What makes a minibinder fit internal virion protein A?

The target is internal virion protein A from Gyeongsanvirus, possibly one domain of it, and the binder is an 86-residue minibinder.

Target sequence: MNGLPSEMNLLLGFRTSNRLYAVVWGEEIVAVFGIGGVPGVIGFPWMLASPSLSKIRKSFLRECREYVAGMLQEYRHLENYVWAKNEVHIQWLKWLGFEFEPAAPFGINDEPFHRFYRSM

Starting binder sequence, the first working design: MSEGDEEPTLRVGGVRIRLLIIPDGEEYTAYLELLPVEDGEILFRRATRFRRRGGDKLVVPFERSEEDEAAAASSSSVPPIIIIHI

Predicted starting complex, target first:
Amino acid sequence: MNGLPSEMNLLLGFRTSNRLYAVVWGEEIVAVFGIGGVPGVIGFPWMLASPSLSKIRKSFLRECREYVAGMLQEYRHLENYVWAKNEVHIQWLKWLGFEFEPAAPFGINDEPFHRFYRSM
Amino acid sequence: MSEGDEEPTLRVGGVRIRLLIIPDGEEYTAYLELLPVEDGEILFRRATRFRRRGGDKLVVPFERSEEDEAAAASSSSVPPIIIIHI
């Protein structure tokens, strides 16, 4: 509700992603991420994470710089929206080199979201 | 197999994400699935093969197949909204 996807948005996100990644630590799924869009034009990276991802946060974020570099090379421009109240993920995206627009109402409930982006 | 243990899942509202990893010769076949939390049909499935590497963390990539490509081409052009923690 507070930034969580609807069932339909989640399903659409999975179906339209050109690549998905399941992140497992121990016997637990700690995150799923992916990217949709049009290679050579624009990519829409996204991620769902459980609280358990914090147990491997540093190693995961280090690897994410390589994932973002590869995505940027493949898609040339990356963008998406992040819920303005998700302070942790906003800090991660900034550390990963994304730029941010000021928060604005977005989506069906007009909750505040930041557009973030990065271009080659 | 007969233990009845649950496969690892990640719950998001009324759905859950399930990852099945099955030995397949010298590699593994993995299925990434979306399921209703209640009993019901699988809503989404994508498969891949991978070779297990050492370490405690495993990242399994799932590329879109030609079947997935056909389904995606008929979908809405609106990109999914990003969701971060659950």
């Amino acid at each position: 509700m507070n930034g969580l996807p609807s069932e339909m948005n989640l399903l659409l996100g999975f179906r339209t992603s050109n690549r998905l990644y399941a992140v497992v630590w121990g016997e637990e799924i700690v995150a799923v991420f992916g990217i949709g869009g049009v290679p050579g034009v624009i990519g829409f990276p996204w991620m769902l994470a459980s609280p358990s991802l914090s147990k491997i946060r540093k190693s995961f974020l280090r690897e994410c710089r390589e994932y973002v570099a590869g995505m940027l090379q493949e898609y040339r421009h990356l963008e998406n929206y992040v819920w303005a109240k998700n302070e942790v993920h906003i800090q991660w995206l900034k550390w990963l080199g994304f730029e941010f627009e000021p928060a604005a109402p977005f989506g069906i409930n007009d909750e505040p979201f930041h557009r973030f982006y990065r271009s080659m | 197999m007969s233990e009845g243990d649950e496969e690892p899942t990640l719950r998001v509202g009324g759905v859950r994400i399930r990852l099945l990893i099955i030995p397949d010769g010298e590699e593994y076949t993995a299925y990434l699935e979306l399921l209703p939390v209640e009993d019901g049909e699988i809503l989404f499935r994508r498969a891949t093969r991978f070779r297990r590497r050492g370490g405690d963390k495993l990242v399994v990539p799932f590329e879109r197949s030609e079947e997935d490509e056909a389904a995606a081409a008929s979908s809405s052009s609106v990109p999914p909204i990003i969701i971060i923690h659950i």

Every structure and every outcome here comes from computation, and no effect described has been checked at the bench.

Q: Trial 1. Tighter or looser binding after I17V/F62L/I83N?

A: Looser, by prediction, so the working design stays as it is. Binder I17, in strand 2, rests against target F14 and V32; the shorter V17 keeps F14 but loses V32. In strand 5, L62 holds the backbone pairing with target L20 and adds contact with Y21. In the C-terminal tail, I83 sits on target G3, while N83 turns to Y81 and F113. A likely factor is the smaller greasy surface at position 17, though the three edits can't be separated.

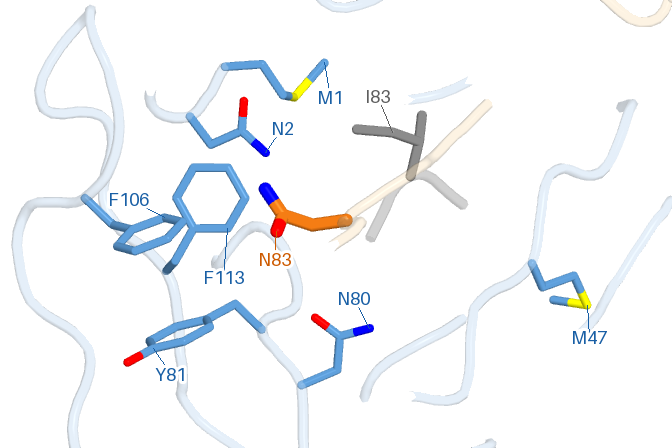
Close-up of I83N, with the old side chain in gray, the new one in orange and target residues, including N80, Y81 and F113, in blue. In every panel, a dashed line is a polar contact in that particular model; the text counts only contacts that most of the models share.

Q: Trial 2. Up, down, or flat: binding after L10N/E63Q/R64M/I83L?

A: Down, the model predicts, and none of the four is kept. Binder L10, in strand 1, touches target S50, and N10 finds no lasting partner. E63, in strand 5, forms a salt bridge with target R19; Q63 only brushes R19 and N18. In the loop just after, R64 hydrogen-bonds to N18 and to the backbone of T16, and M64 keeps only the backbone pairing with N18 plus side-chain contact. L83 moves from G3 to W46. The lost polar links probably matter, since neither glutamine nor methionine carries a charge.

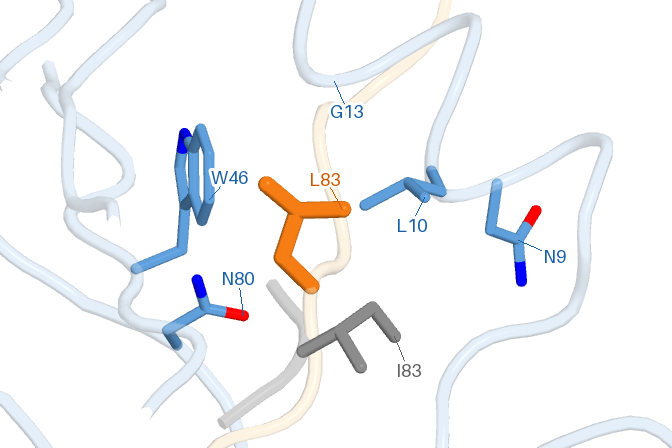
Close-up of I83L, with the old binder laid onto the new pose and target residues including L10, G13 and W46.

Q: Trial 3. Is L10F/L19Q/R64W tolerated without loss of affinity?

A: No, a large loss of affinity is predicted, and the working design is unchanged. F10 gains ground, reaching target L48 and A49 as well as S50. Binder L19, in strand 2, sits against target A22 and I29; Q19 gives up A22 and hydrogen-bonds to the backbone of I29. W64 trades the links to T16 and N18 for a hydrogen bond to the backbone of S17. One plausible reason is that polar glutamine is a poorer match than leucine for A22 and I29, but the trial doesn't isolate it.

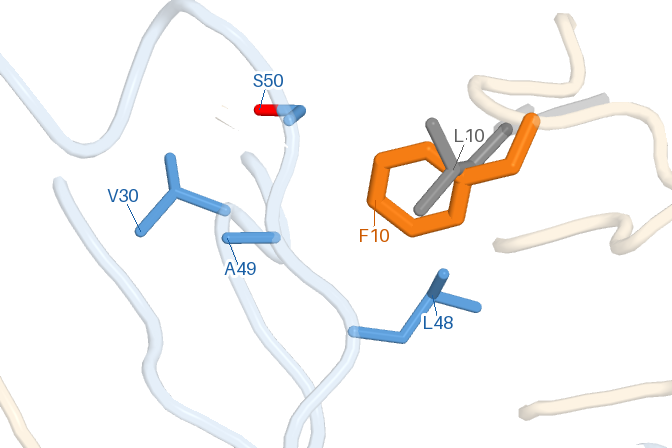
Close-up of L10F, with the old binder laid onto the new pose and target residues V30, L48, A49 and S50.

Q: Trial 4. Tighter or looser binding after D56P/I83P/I84T/H85R?

A: Tighter, according to the model, and all four edits are carried forward. Binder D56, in the loop before strand 5, merely grazes target V24, W25 and G26. P56 rests firmly on W25 and pairs through its backbone with G26. The other three edits lie in the tail, where P83, T84 and R85 make only passing contacts; I83 and I84 had sat on G3 and H89. The clearest gain is at position 56, perhaps because nonpolar proline suits the tryptophan better than charged aspartate does. The share owed to the tail is unknown.

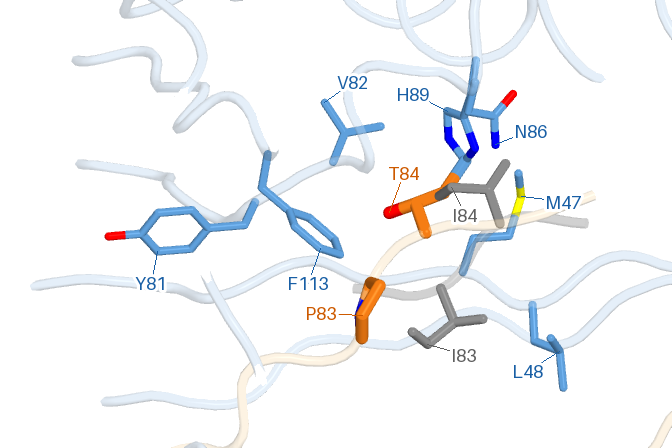
Close-up of I83P and I84T, with target residues including M47, Y81 and H89.

Q: Trial 5. Up, down, or flat: binding after R46F/P56V/L58I?

A: Down, and by a large predicted margin, so the design from trial 4 still stands. In strand 4, binder R46 hydrogen-bonds to the backbone of target S17 and lies over L20. F46 keeps L20 and adds F14, but can't make that hydrogen bond. V56 retains both W25 and the pairing with G26, and I58, in strand 5, keeps its backbone pairing with V24. Elsewhere, binder L43 loses its backbone hydrogen bond to R15, and K57 loses its hydrogen bond to S59. Together these polar losses may outweigh the added greasy contact.

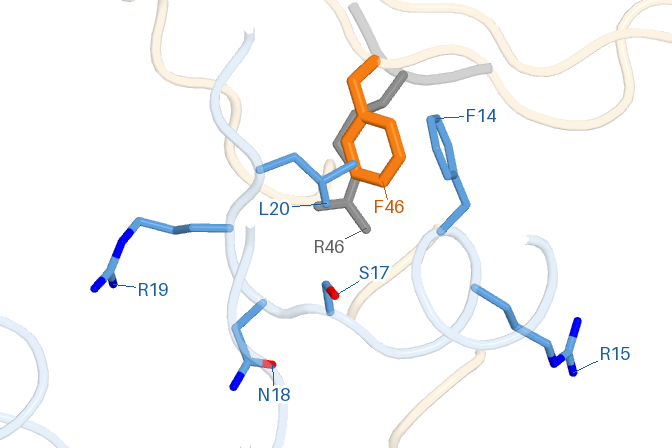
Close-up of R46F, with target residues including F14, S17 and L20.

Q: Trial 6. Is L34I/R52N/P61A/P80I tolerated without loss of affinity?

A: Yes, tolerated, with predicted affinity about unchanged; the edits are not adopted. Binder I34, in strand 3, covers the same target residues as L34 did: L10, L11 and F14. A61, in strand 5, still meets Y21. R52 only skims G26, and N52 touches nothing for long. In the tail, P80 leaves T16, and I80 makes a backbone hydrogen bond to target N80. The flat result fits the chemistry at 34 and 61, where one nonpolar side chain replaces another.

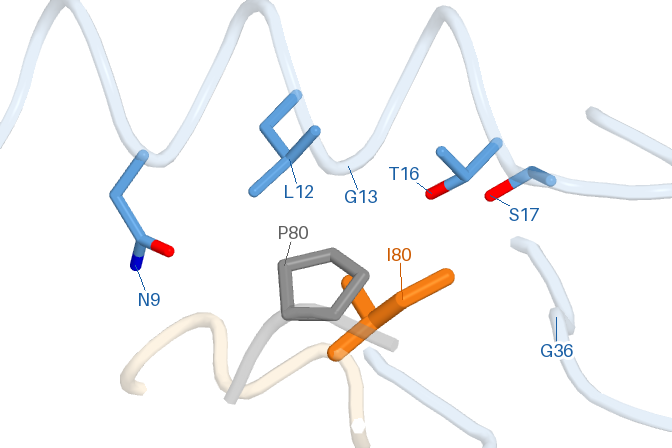
Close-up of P80I, with target residues including G13, T16 and S17.

Q: Trial 7. Tighter or looser binding after K57V/V59A/E63M?

A: Looser, in the model's estimate, and the working design holds. All three positions are in strand 5. Binder K57 forms a salt bridge with target E63, hydrogen-bonds to S59 and lies against W25 and I56; V57 keeps only I56. A59 is too small to fill the space V59 takes up against Y21 and V23. M63 still covers R19 but drops the salt bridge. The loss of lysine's charge opposite target E63 is a likely contributor, alongside the other two changes.

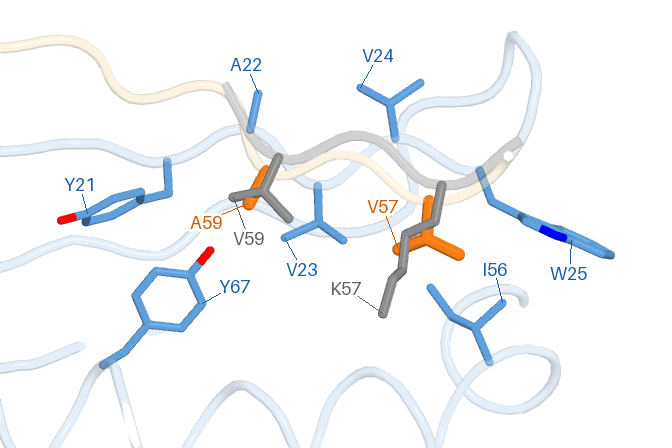
Close-up of K57V and V59A, with target residues including Y21, V23, W25 and I56.

Q: Trial 8. Up, down, or flat: binding after P8K/G54P/I86N?

A: Up, by prediction, and all three edits join the working design. In that design, binder P8, in strand 1, has no lasting partner. K8 lies along target V24 and I29 and forms a salt bridge with E27. G54, in a loop, touches nothing before or after becoming proline, and position 86, at the very end of the tail, has only fleeting contact either way. The new contacts therefore point to K8, whose positive charge suits the acidic E27, though no trial tests it alone.

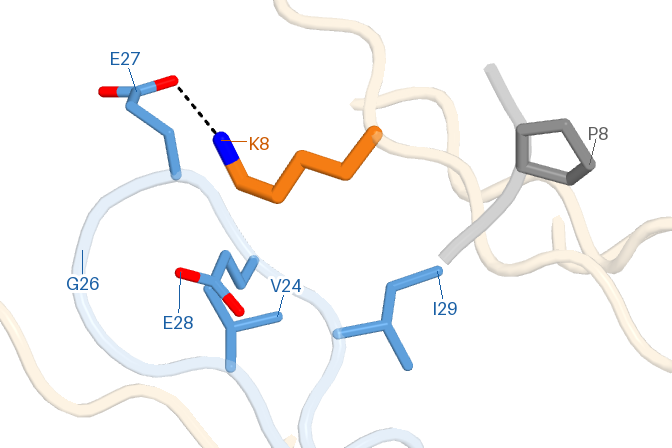
Close-up of P8K, with the old binder laid onto the new pose and target residues including V24, E27 and I29.

Q: Trial 9. Is L32R/I82D/R85K tolerated without loss of affinity?

A: No, affinity is predicted to fall sharply, and the working design stays. Binder L32, in strand 3, nestles against target F14 and L20. I82 and R85, in the tail, only skim N9 and L48. With the edits in, the model can't place the binder with confidence, so the new contacts can't be read. The best guess is that charged arginine is a poor fit beside F14 and L20.

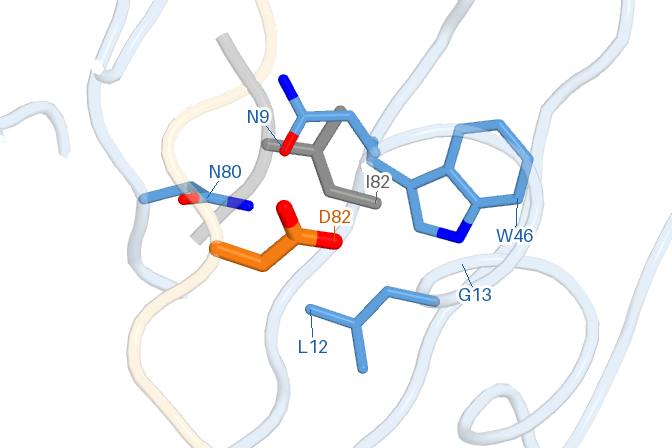
Close-up of I82D, with target residues including N9, L12 and W46.

Q: Trial 10. Tighter or looser binding after P61K/F62E/I82T?

A: Much looser, the model expects, so nothing is kept. K61 still touches target Y21, as P61 did. F62 pairs through its backbone with L20; E62 loses that pairing and just grazes N18 and R19. The whole pose shifts, and P56 lets go of both W25 and G26. A charged glutamate next to L20 is a reasonable suspect, but K61 arrives in the same trial.

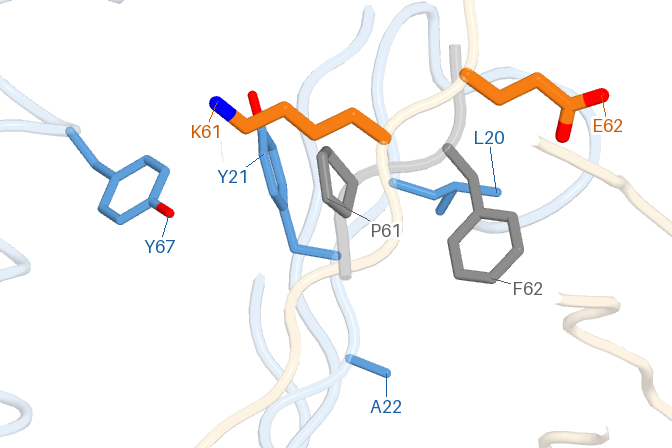
Close-up of P61K and F62E, with target residues L20, Y21, A22 and Y67.

Q: Trial 11. Up, down, or flat: binding after L10Q/L32S/L34H/P83D?

A: Down, with a large predicted drop, and the working design is untouched. Before the edits, binder L10 meets target I29, L32 covers F14 and L20, and L34 covers L10, L11 and F14. P83 has no lasting contact to lose. Afterward the predicted docking is too uncertain to interpret. Three leucines become polar at once, which probably weakens the greasy contact, but the trial can't rank them.

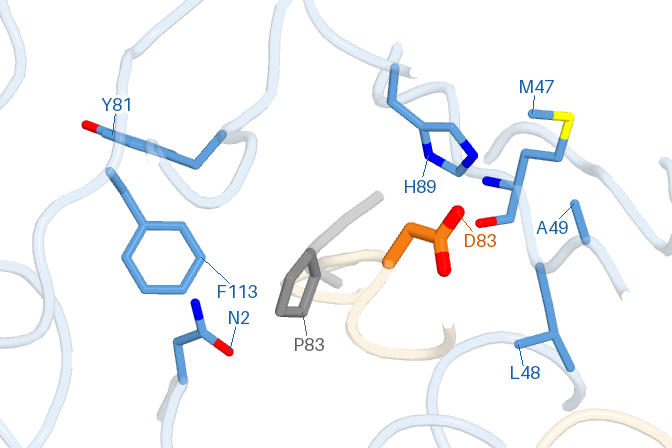
Close-up of P83D, with the variant laid onto the earlier design's pose and target residues including M47, Y81 and H89.

Q: Trial 12. Is L32R/L34Y/L43E tolerated without loss of affinity?

A: No, a large loss is predicted, and the edits are dropped. L32 and L34 are the strand 3 leucines that cover target F14 and its neighbors; L43, in strand 4, makes a backbone hydrogen bond to R15. Again the model finds no placement it trusts, so the fate of each contact is unknown. As in trial 9, an arginine at 32 would put charge against F14 and L20, a likely part of the problem.

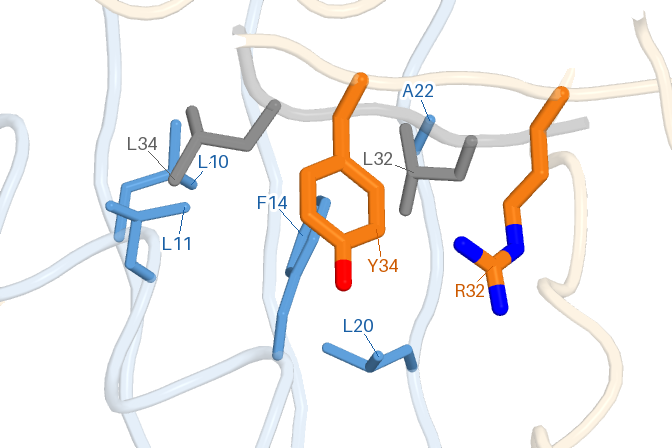
Close-up of L32R and L34Y, with target residues L10, L11, F14, L20 and A22.

Q: Trial 13. Tighter or looser binding after L58Y/E63V/I82V?

A: Neither, really; predicted binding is about the same, and the working design is kept. Y58 holds the backbone pairing with target V24 and adds side-chain contact there. V63 loses the salt bridge with R19 and only brushes it. V82 has no lasting partner. Meanwhile, binder R53 picks up a salt bridge with target E63. These gains may offset the lost charge pair, so binder E63 looks helpful rather than essential.

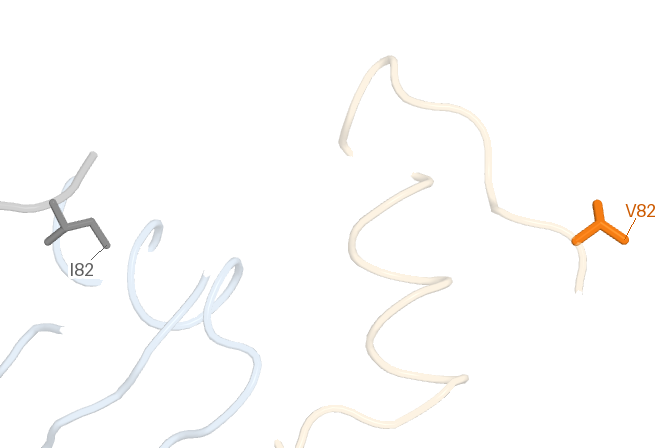
Close-up of I82V, with the old binder laid onto the new pose and no target residue close enough to be drawn.

Q: Trial 14. Up, down, or flat: binding after R46Q/P79A/I82T?

A: Flat, as far as the model can tell, and the edits are not taken up. Q46 loses the hydrogen bond to the backbone of target S17 and only grazes L20. A79, like P79, touches nothing for long, though its neighbor P80 now reaches F44. T82 makes light contact with M1, W46, N80 and Y81. The contacts don't fully explain why losing R46 costs so little here.

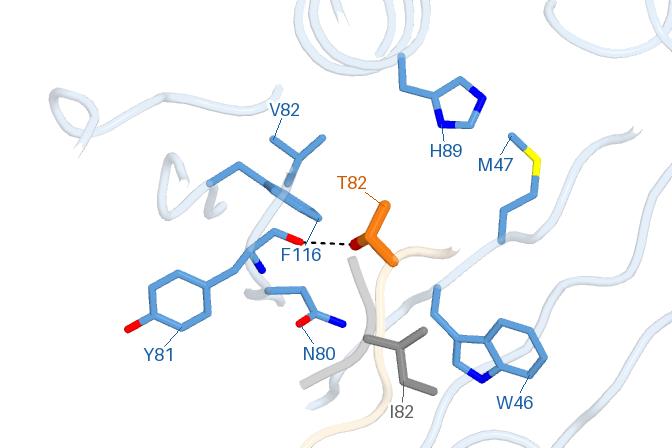
Close-up of I82T, with target residues including W46, N80 and Y81.

Q: Trial 15. Is F44L/K57P/L58F/R64F tolerated without loss of affinity?

A: No, a large loss of affinity is predicted, and the working design remains. L44, in strand 4, keeps target F14 and R15 and gains L11, but loses L20. P57 keeps I56 and gives up W25, S59 and the salt bridge with E63. F58 keeps its pairing with V24. F64 holds the backbone pairing with N18 but loses T16. As in trial 7, removing the lysine's charge opposite E63 probably hurts, though four edits share the result.

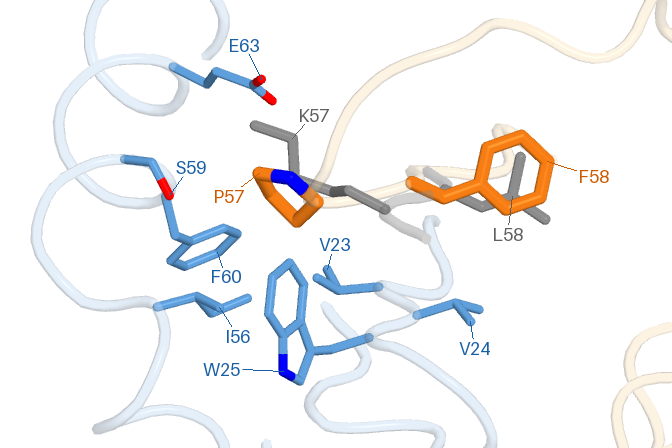
Close-up of K57P and L58F, with target residues including V24, W25, I56, S59 and E63.

Q: Trial 16. Tighter or looser binding after L19K/L58G/F62E/R85K?

A: Far looser, by prediction, and the working design stands. Before the edits, L19 sits on target A22 and I29, while L58 and F62 pair through their backbones with V24 and L20. R85 only skims L48. The edited binder has no reliably predicted position, so its contacts stay unknown. Charge at 19 and 62, beside nonpolar target residues, is a plausible cause.

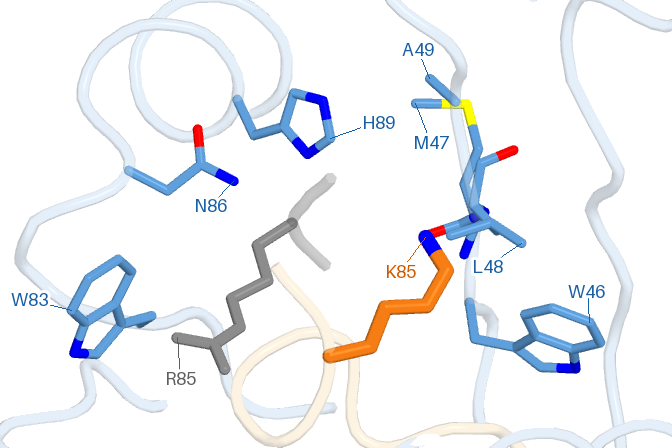
Close-up of R85K, with the variant laid onto the earlier design's pose and target residues including L48, A49 and H89.

The best design overall is the one reached in trial 8: the start plus P8K/G54P/D56P/I83P/I84T/H85R/I86N. It is predicted to bind far better than the start.

Final binder sequence: MSEGDEEKTLRVGGVRIRLLIIPDGEEYTAYLELLPVEDGEILFRRATRFRRRPGPKLVVPFERSEEDEAAAASSSSVPPIIPTRN

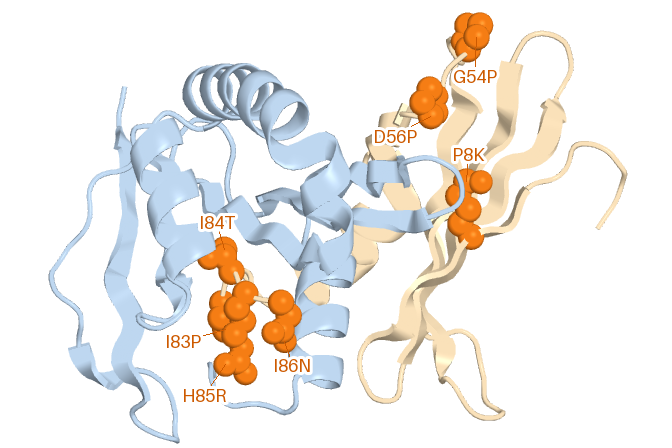
The whole final complex, with the target in pale blue, the binder in pale orange and the side chains that differ from the start as orange spheres.

What does this target want from a binder? The predictions favor a greasy core. Positions 32 and 34 face target F14 and its neighbors, and position 19 faces A22 and I29. Leucine serves at all three, and isoleucine also passes at 34. Every trial that puts a polar or charged side chain at 19 or 32 is predicted to do far worse, always with other edits present.

Around that core, charge should match charge. Lysine at 57 answers target E63, and both trials that remove it lose predicted affinity. Lysine at 8 appears to do the same for E27. R64 is worth keeping, since all three of its replacements sit in losing trials. Binder E63 and R46 are less clear-cut: each loses its polar link in one trial with a flat result.

Strand 5 lines up with target residues 20 to 24 largely through its backbone, so position 58 accepts tyrosine, while glutamate at 62 appears in two large predicted losses. Proline at 56 suits W25. The tail touches the target lightly and seems more forgiving, although its edits were never tried alone. Above all, the predictions advise against placing charge next to F14, L20 or A22.